# Side-chain requirements of an antibody Fv against a Verticillium cupin

A glutamate on one strand of the Verticillium cupin type-1 domain-containing protein marks the site studied here, meeting both CDR-H2 and CDR-H3 of the starting antibody Fv. All structures and binding outcomes below come from computational prediction rather than measurement.

Target sequence: MEPAPTPPPSADAQHYPKHFPNMLKSYRPSDHDAFRRVLWTGLHSQLTTITVPEGGNMVEDIQSADQTITITTGSALAQVGSRNSPRQQALRAGDMLTVPAGAPCELVNTGPMPLGVLLVTSW

Starting Fv: VH: QVQLVQSGAEVKKPGSSVKVSCKASGGSFSRSVIHWVRQAPGQGLEWMGGIRVIYGTPDYNQRFKGRVTITADESTSTAYMELSSLRSEDTAVYYCARGGGFGGLWYGLEYWGQGTLVTVSS VL: DIVMTQTPLSLSVTPGQPASISCRSSQSLTVNDDASLLHWYLQKPGQSPQLLIYFASRRLSGVPDRFSGSGSGTDFTLKISRVEAEDVGVYYCMQKFFLLLTFGQGTKLEIK

The two are predicted to dock like this:
Amino acid sequence: MEPAPTPPPSADAQHYPKHFPNMLKSYRPSDHDAFRRVLWTGLHSQLTTITVPEGGNMVEDIQSADQTITITTGSALAQVGSRNSPRQQALRAGDMLTVPAGAPCELVNTGPMPLGVLLVTSW
Amino acid sequence: QVQLVQSGAEVKKPGSSVKVSCKASGGSFSRSVIHWVRQAPGQGLEWMGGIRVIYGTPDYNQRFKGRVTITADESTSTAYMELSSLRSEDTAVYYCARGGGFGGLWYGLEYWGQGTLVTVSS
Amino acid sequence: DIVMTQTPLSLSVTPGQPASISCRSSQSLTVNDDASLLHWYLQKPGQSPQLLIYFASRRLSGVPDRFSGSGSGTDFTLKISRVEAEDVGVYYCMQKFFLLLTFGQGTKLEIK
């Protein structure tokens, strides 16, 4: 029997690297998946997967954190800013959008398939 | 699923105010958008305003010129519409309607309340 | 302000025959991937409005397939392939830009 490998240095999970291989290819939304799942929470950031069903939207309650939004599959329309001067940004798979803390943002699934989103919130 | 139940009919005098409530059940109230739409007798639908509950900031139809106030209370899952300086032409059925949130369509008003008749008469 | 204009305002149809309702907007409603932010509602007598079609052509689950929507840009059409007695009511087109909504004037559908 080979000796057991040495455990990693003593640190809580927040101080230990976590690898998510092939996220852009391995994350596949479906109509029946949970539509929001936190994958990892660090001291200053959180990684979340979100599935937005056809015809649906995504709105996050994040007043004190920046958002980095990555589209993994599908297409979306991002609506950013106030009602009288909103900016719209079309997004498709591979696109990223950054949203500063406190700015209103909604992602609308404009495509015929479930929309896959990776969200990083940073504070 | 999602249900929207509104407060009962009201009779008001010109110059007064009315506040209509809309209690939501089912689905996520905080991540929803609540709209208010009125319909005068024999007339079409007129959008009054809406609120993204999570942000607490409403948007209004400018035709009401600041007479309308829309709020939401997450603790009771209830939205409110208050219309001030009432006139006889404000006699209408007032509807709340929900869009957005998981399980609902963001651009569609999929769920509607039963309507609240507000009558403004001397 | 976006203006939504429906034609006709009233329509009388023999049961089993088709019906067609037009909606024209003062500005284009078409966005990325040819999605159009135009929706159709039916208000049956004595009832709250109900959503039929969203994004111009997508039928809400539970809506009969005799209803279809089409169009892009500023011109949109709702068609009923075979009108039934339960289809009586007022049809509205509606556009939504962020939270700002505008309804058409409505088209009353009657059975003759």

Numbering is sequential along each chain, without an antibody scheme. Each mutant is compared with the parent sequence, the best design so far, and its mutations are carried forward only where stated.

## Mutant 1

Heavy-chain Arg52 to Glu with Tyr107 to His is inferior by the score. In the parent sequence, Arg52 forms a salt bridge with target Glu106, and Tyr107 hydrogen-bonds to target Gln79. The mutant cannot be placed reliably, so repulsion between the glutamates is only an inference.

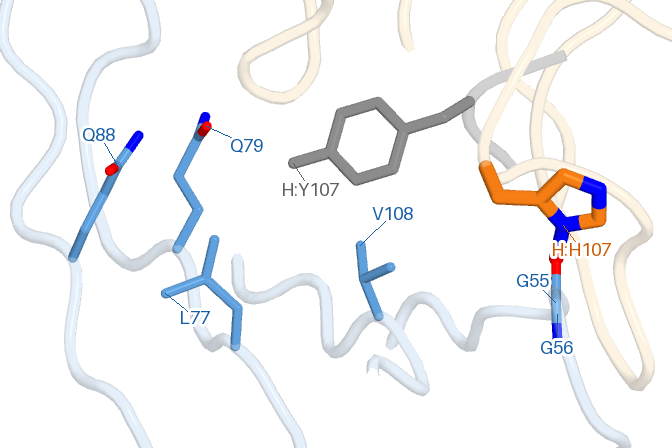
Heavy-chain Tyr107 (old side chain, gray) to His (new, orange), with target Gln79 and Val108 (blue). Throughout, dashed lines are the polar contacts of just the one model drawn; the discussion ignores those that don't recur across predictions.

## Mutant 2

With heavy-chain Arg31 to Val and light-chain Arg58 to Leu, predicted affinity decreases sharply. The arginines pair with target Glu60 and Glu54, respectively. Aliphatic side chains cannot maintain these salt bridges, and no dependable complex emerges.

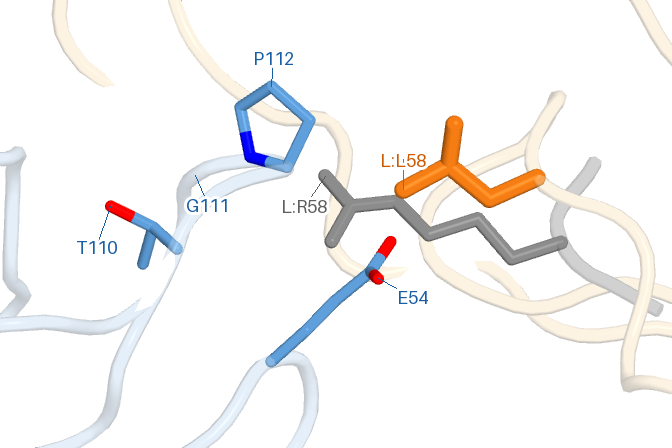
Light-chain Arg58 to Leu, with target Glu54, Thr110 and Gly111.

## Mutant 3

The calculation strongly disfavors light-chain Arg58 to Tyr with Phe98 to Asn. Besides pairing with target Glu54, Arg58 donates hydrogen bonds to the target backbone at Thr110 and Gly111, while Phe98 lies against target Gln79, Ser82, Arg83 and Pro86. Lost charge and lost aromatic surface may both matter, although the new geometry is uncertain.

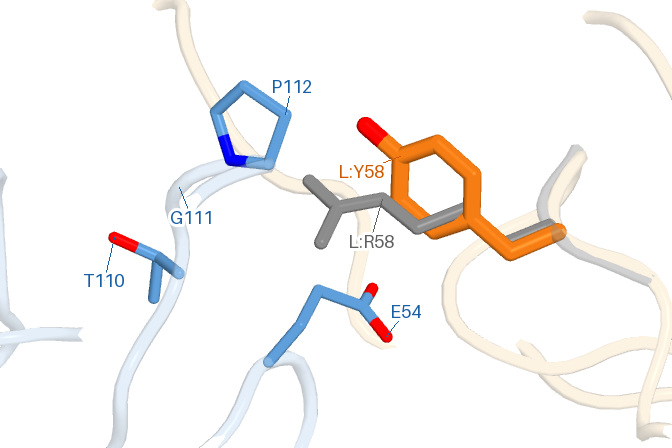
Light-chain Arg58 to Tyr, overlaid on the parent pose beside target Glu54, Thr110 and Gly111.

## Mutant 4

Heavy-chain Asp59 to Tyr with Gly101 to Gln is predicted to be very harmful. Asp59 ordinarily forms a salt bridge with target Arg83, and the Gly101 backbone hydrogen-bonds to target Asn57. Tyrosine removes the charge and glutamine might crowd CDR-H3, but there is no trustworthy pose to check.

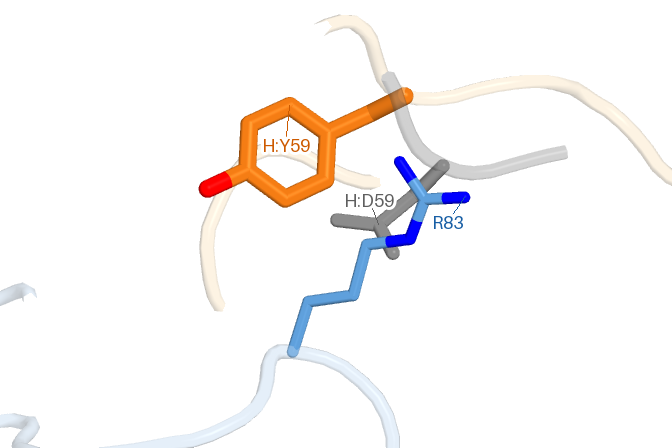
Heavy-chain Asp59 to Tyr, with target Arg83.

## Mutant 5

Heavy-chain Phe102 to Ile and light-chain Arg58 to Asp together are expected to hurt considerably. The parent phenylalanine rests on target Phe35, Arg36 and Ile50. The mutant's placement is unresolved, but aspartate would presumably face target Glu54 with a like charge.

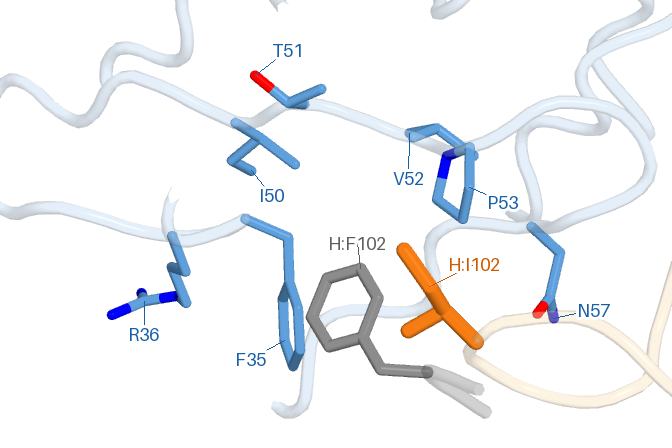
Heavy-chain Phe102 to Ile, overlaid on the parent pose beside target Phe35, Arg36 and Ile50.

## Mutant 6

Light-chain Tyr54 to Lys with Arg58 to Leu is far inferior by the score. Both original residues hold target Glu54, the framework tyrosine through packing and a hydrogen bond. No convincing complex is found, possibly because this shared grip is dismantled.

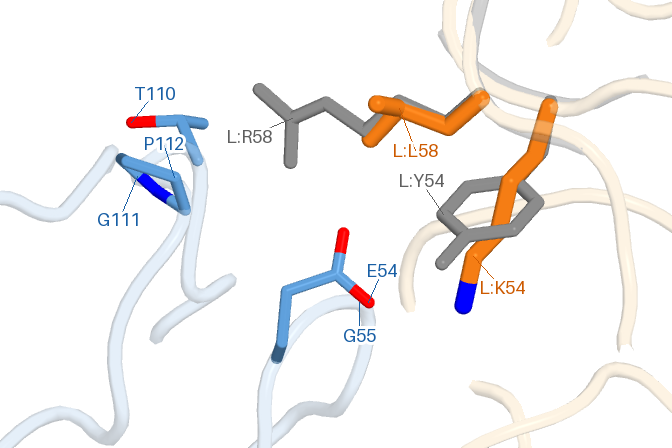
Light-chain Tyr54 to Lys and Arg58 to Leu, overlaid on the parent pose beside target Glu54 and Thr110.

## Mutant 7

Combining heavy-chain Asp59 to Trp with light-chain Asn32 to Val greatly decreases predicted affinity. Tryptophan cannot form the salt bridge to target Arg83, and valine lacks the amide suited to hydrogen bonding with target Thr110 and the Ala76 backbone. How this mutant would sit remains unclear.

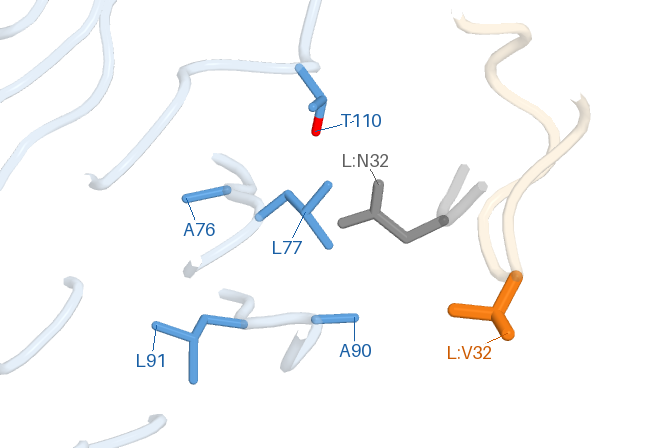
Light-chain Asn32 to Val, overlaid on the parent pose beside target Ala76, Ala90 and Thr110.

## Mutant 8

Heavy-chain Arg31 to Asp with Arg52 to Tyr is favored by the calculation and becomes the parent sequence. Tyr52 replaces the salt bridge to target Glu106 with a hydrogen bond and packs against target Val59 and Glu106. Asp31 makes no stable contact, surrendering target Glu60, and heavy-chain Trp106 loses its hydrogen bond to target Glu106. The tyrosine's packing may outweigh these losses, though neither mutation is tested alone.

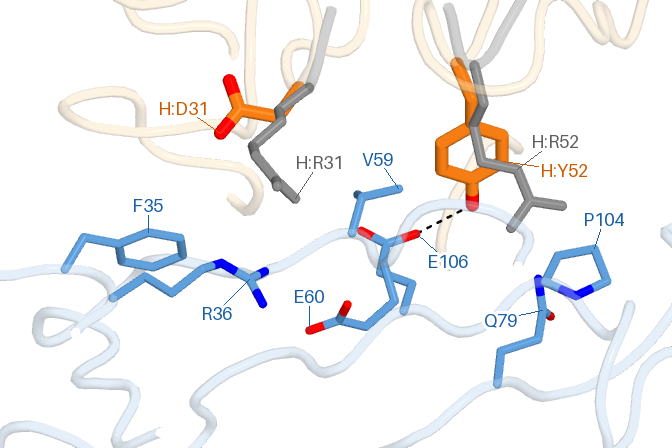
Heavy-chain Arg31 to Asp and Arg52 to Tyr, with target Arg36, Val59, Glu60 and Glu106.

## Mutant 9

Heavy-chain Gly104 to Ala with light-chain Asp33 to Glu is predicted to be harmless but offers no advantage, and is not retained. Ala104 gives up a faint contact with target Gly56. The longer Glu33 trades a hydrogen bond to target Ser75 for a salt bridge with target Arg92, and heavy-chain Trp106 regains its bond to target Glu106. The contacts do not explain why these gains bring no benefit.

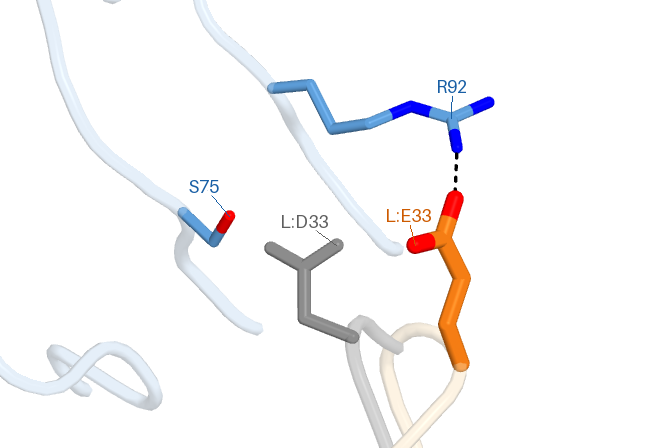
Light-chain Asp33 to Glu, with target Ser75 and Arg92.

## Mutant 10

Heavy-chain Leu105 to Met with light-chain Phe97 to Asn is expected to hurt. Methionine, like leucine, only grazes the region around target Gly55, while asparagine exchanges packing on target Gln88 for glancing contacts. Light-chain Asn32 also loses its hydrogen bonds to target Ala76 and Thr110, suggesting a wider loosening.

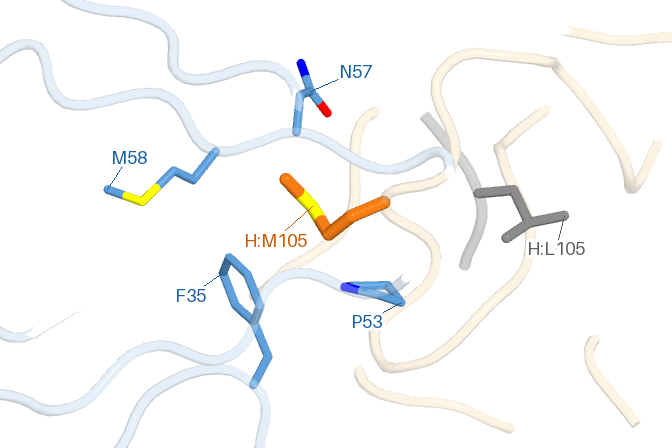
Heavy-chain Leu105 to Met near target Pro53, Asn57 and Met58, with the parent overlaid on the mutant pose.

## Mutant 11

Heavy-chain Gly100 to Pro with Trp106 to Tyr leaves predicted affinity about unchanged, so the parent sequence stands. Proline drops a marginal contact with target Asn57. Tryptophan packs against target Gly56, Asn57 and Val108, whereas tyrosine merely brushes the surface, which suggests that the indole is dispensable.

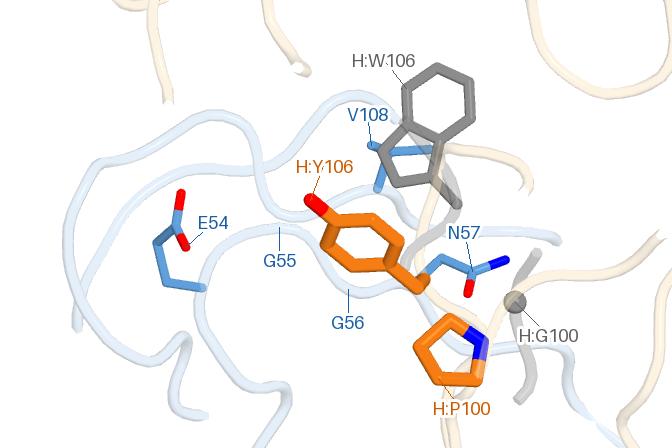
Heavy-chain Gly100 to Pro and Trp106 to Tyr, with target Gly56, Asn57 and Val108.

## Mutant 12

With heavy-chain Asp31 to Arg and light-chain Lys96 to Arg, predicted affinity increases, and both enter the parent sequence. The restored Arg31 pairs with target Glu60 and packs against target Val59 and Arg36, despite the latter's like charge. Arg96 forms a salt bridge with target Glu106 where lysine has no persistent contact, perhaps because guanidinium reaches farther. Heavy-chain Tyr60 and light-chain Asp1 also engage target Arg83, so the gain has several possible sources.

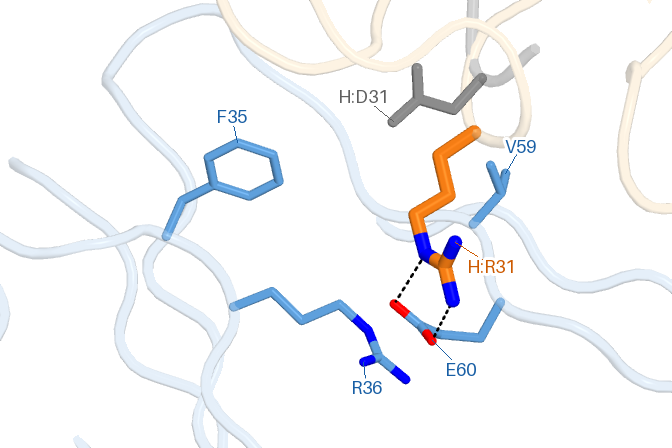
Heavy-chain Asp31 to Arg, with target Arg36, Val59 and Glu60.

## Mutant 13

Heavy-chain Arg31 to Asn with light-chain Phe98 to Gly is strongly disfavored by the calculation. Asparagine forfeits the salt bridge to target Glu60. Glycine offers a backbone hydrogen bond to target Gln79 but none of the ring's broad packing across target Gln79 through Arg83, Pro86 and Gln88. Heavy-chain Asp59 also releases target Arg83, hinting that the ring helps organize this region.

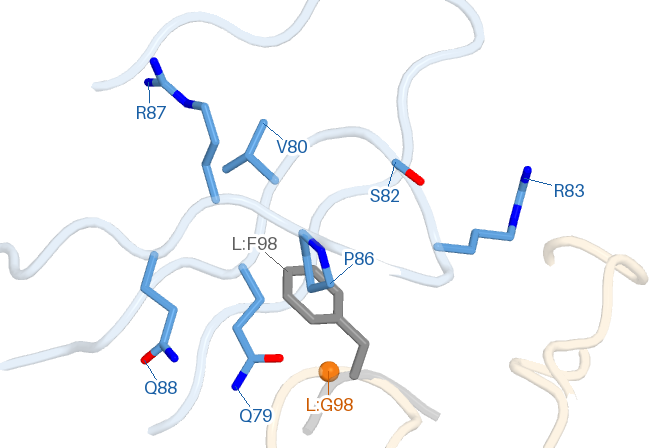
Light-chain Phe98 to Gly, with target Gln79, Arg83, Pro86 and Gln88.

## Mutant 14

Heavy-chain Gly100 to Leu with light-chain Arg96 to Leu is predicted to be severely harmful. Leu96 cannot pair with target Glu106, and Leu100 adds bulk where glycine just reaches target Asn57. Either could be responsible, and the modelled arrangement is too uncertain to distinguish them.

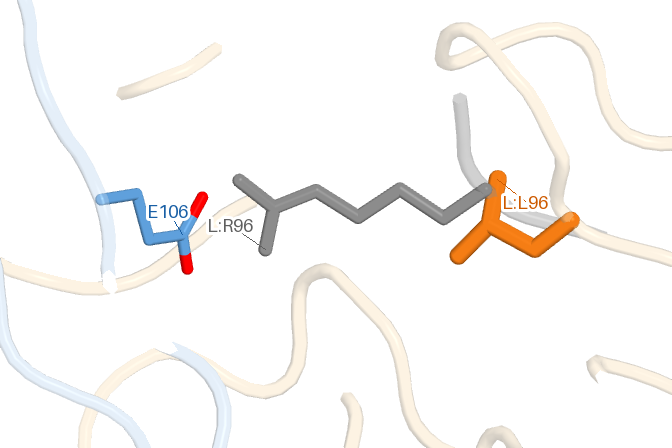
Light-chain Arg96 to Leu, with target Glu106.

## Mutant 15

Heavy-chain Ser30 to Arg with Trp106 to Ser is superior by the score and becomes the parent sequence. Position 30, previously without a lasting contact, now forms a salt bridge with target Asp61. Ser106 preserves the backbone hydrogen bond to target Gly55 and the packing on Gly56, Asn57 and Val108, while adding a hydrogen bond to target Glu106. Heavy-chain Tyr107 regains its bond to target Gln79. Together these gains plausibly outweigh the lost contacts of heavy-chain Tyr52 with target Val59 and light-chain Asp1 with target Arg83.

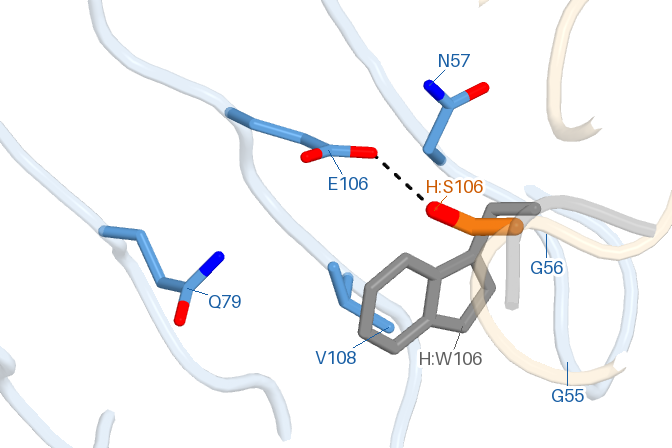
Heavy-chain Trp106 to Ser, with target Gly55, Asn57, Glu106 and Val108.

## Mutant 16

Light-chain Leu37 to Phe with Leu100 to Gln decreases predicted affinity. Phe37 turns a slight contact with target Leu77 into packing on Leu77, Val108 and Thr110, but Gln100 largely withdraws from target Arg83. Light-chain Phe97 loses its packing on target Arg83 and Pro86, and heavy-chain Gly101 its hydrogen bond to target Asn57. The added ring apparently cannot compensate.

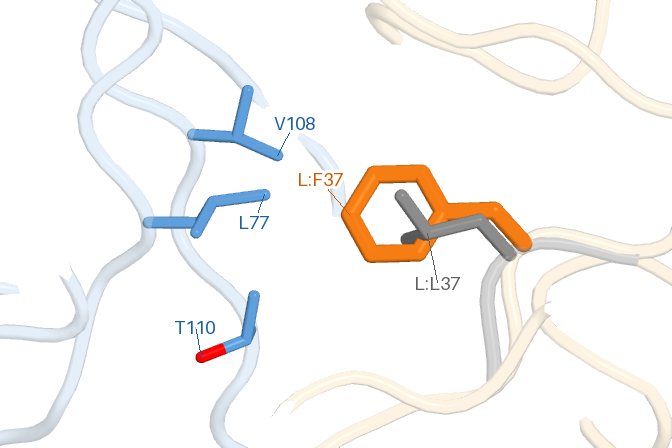
Light-chain Leu37 to Phe, with target Leu77, Val108 and Thr110.

## What the target asks of a binder

Mutant 15 is the best design, far superior to the start by the score and with a confidently predicted interface. It carries heavy-chain Ser30 to Arg, Arg52 to Tyr and Trp106 to Ser, and light-chain Lys96 to Arg.

Final Fv: VH: QVQLVQSGAEVKKPGSSVKVSCKASGGSFRRSVIHWVRQAPGQGLEWMGGIYVIYGTPDYNQRFKGRVTITADESTSTAYMELSSLRSEDTAVYYCARGGGFGGLSYGLEYWGQGTLVTVSS VL: DIVMTQTPLSLSVTPGQPASISCRSSQSLTVNDDASLLHWYLQKPGQSPQLLIYFASRRLSGVPDRFSGSGSGTDFTLKISRVEAEDVGVYYCMQRFFLLLTFGQGTKLEIK

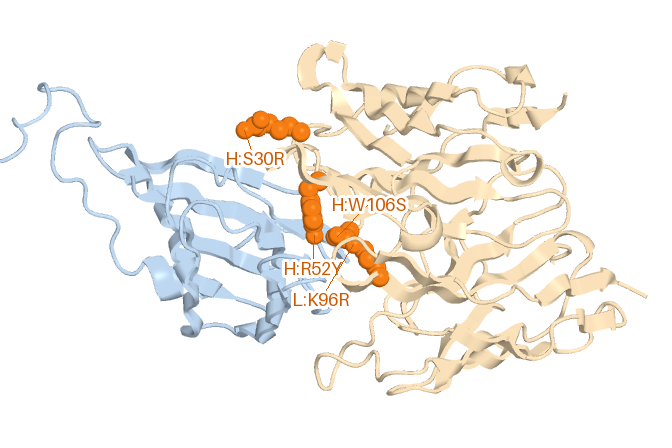
The final complex, with the target pale blue, the binder pale orange and side chains differing from the start as orange spheres.

The predictions favor arginines opposite the target's acids: heavy-chain Arg30 at Asp61, heavy-chain Arg31 at Glu60, light-chain Arg58 at Glu54 and light-chain Arg96 at Glu106. Hydroxyl-bearing residues complete these sites, with heavy-chain Tyr52 and Ser106 at target Glu106 and light-chain Tyr54 at target Glu54.

Around target Arg83, the preference is for an acid, heavy-chain Asp59, and hydrophobic cover from light-chain Phe97, Phe98 and Leu100. CDR-H3 meets target Gly55 and Asn57 through its backbone and appears to need little bulk at heavy-chain position 106.

The calculation disfavors every mutant that replaces light-chain Arg58, shrinks light-chain Phe97 or Phe98, or puts an aromatic residue at heavy-chain position 59. These are the changes to avoid, although paired mutations leave each position's individual contribution an inference.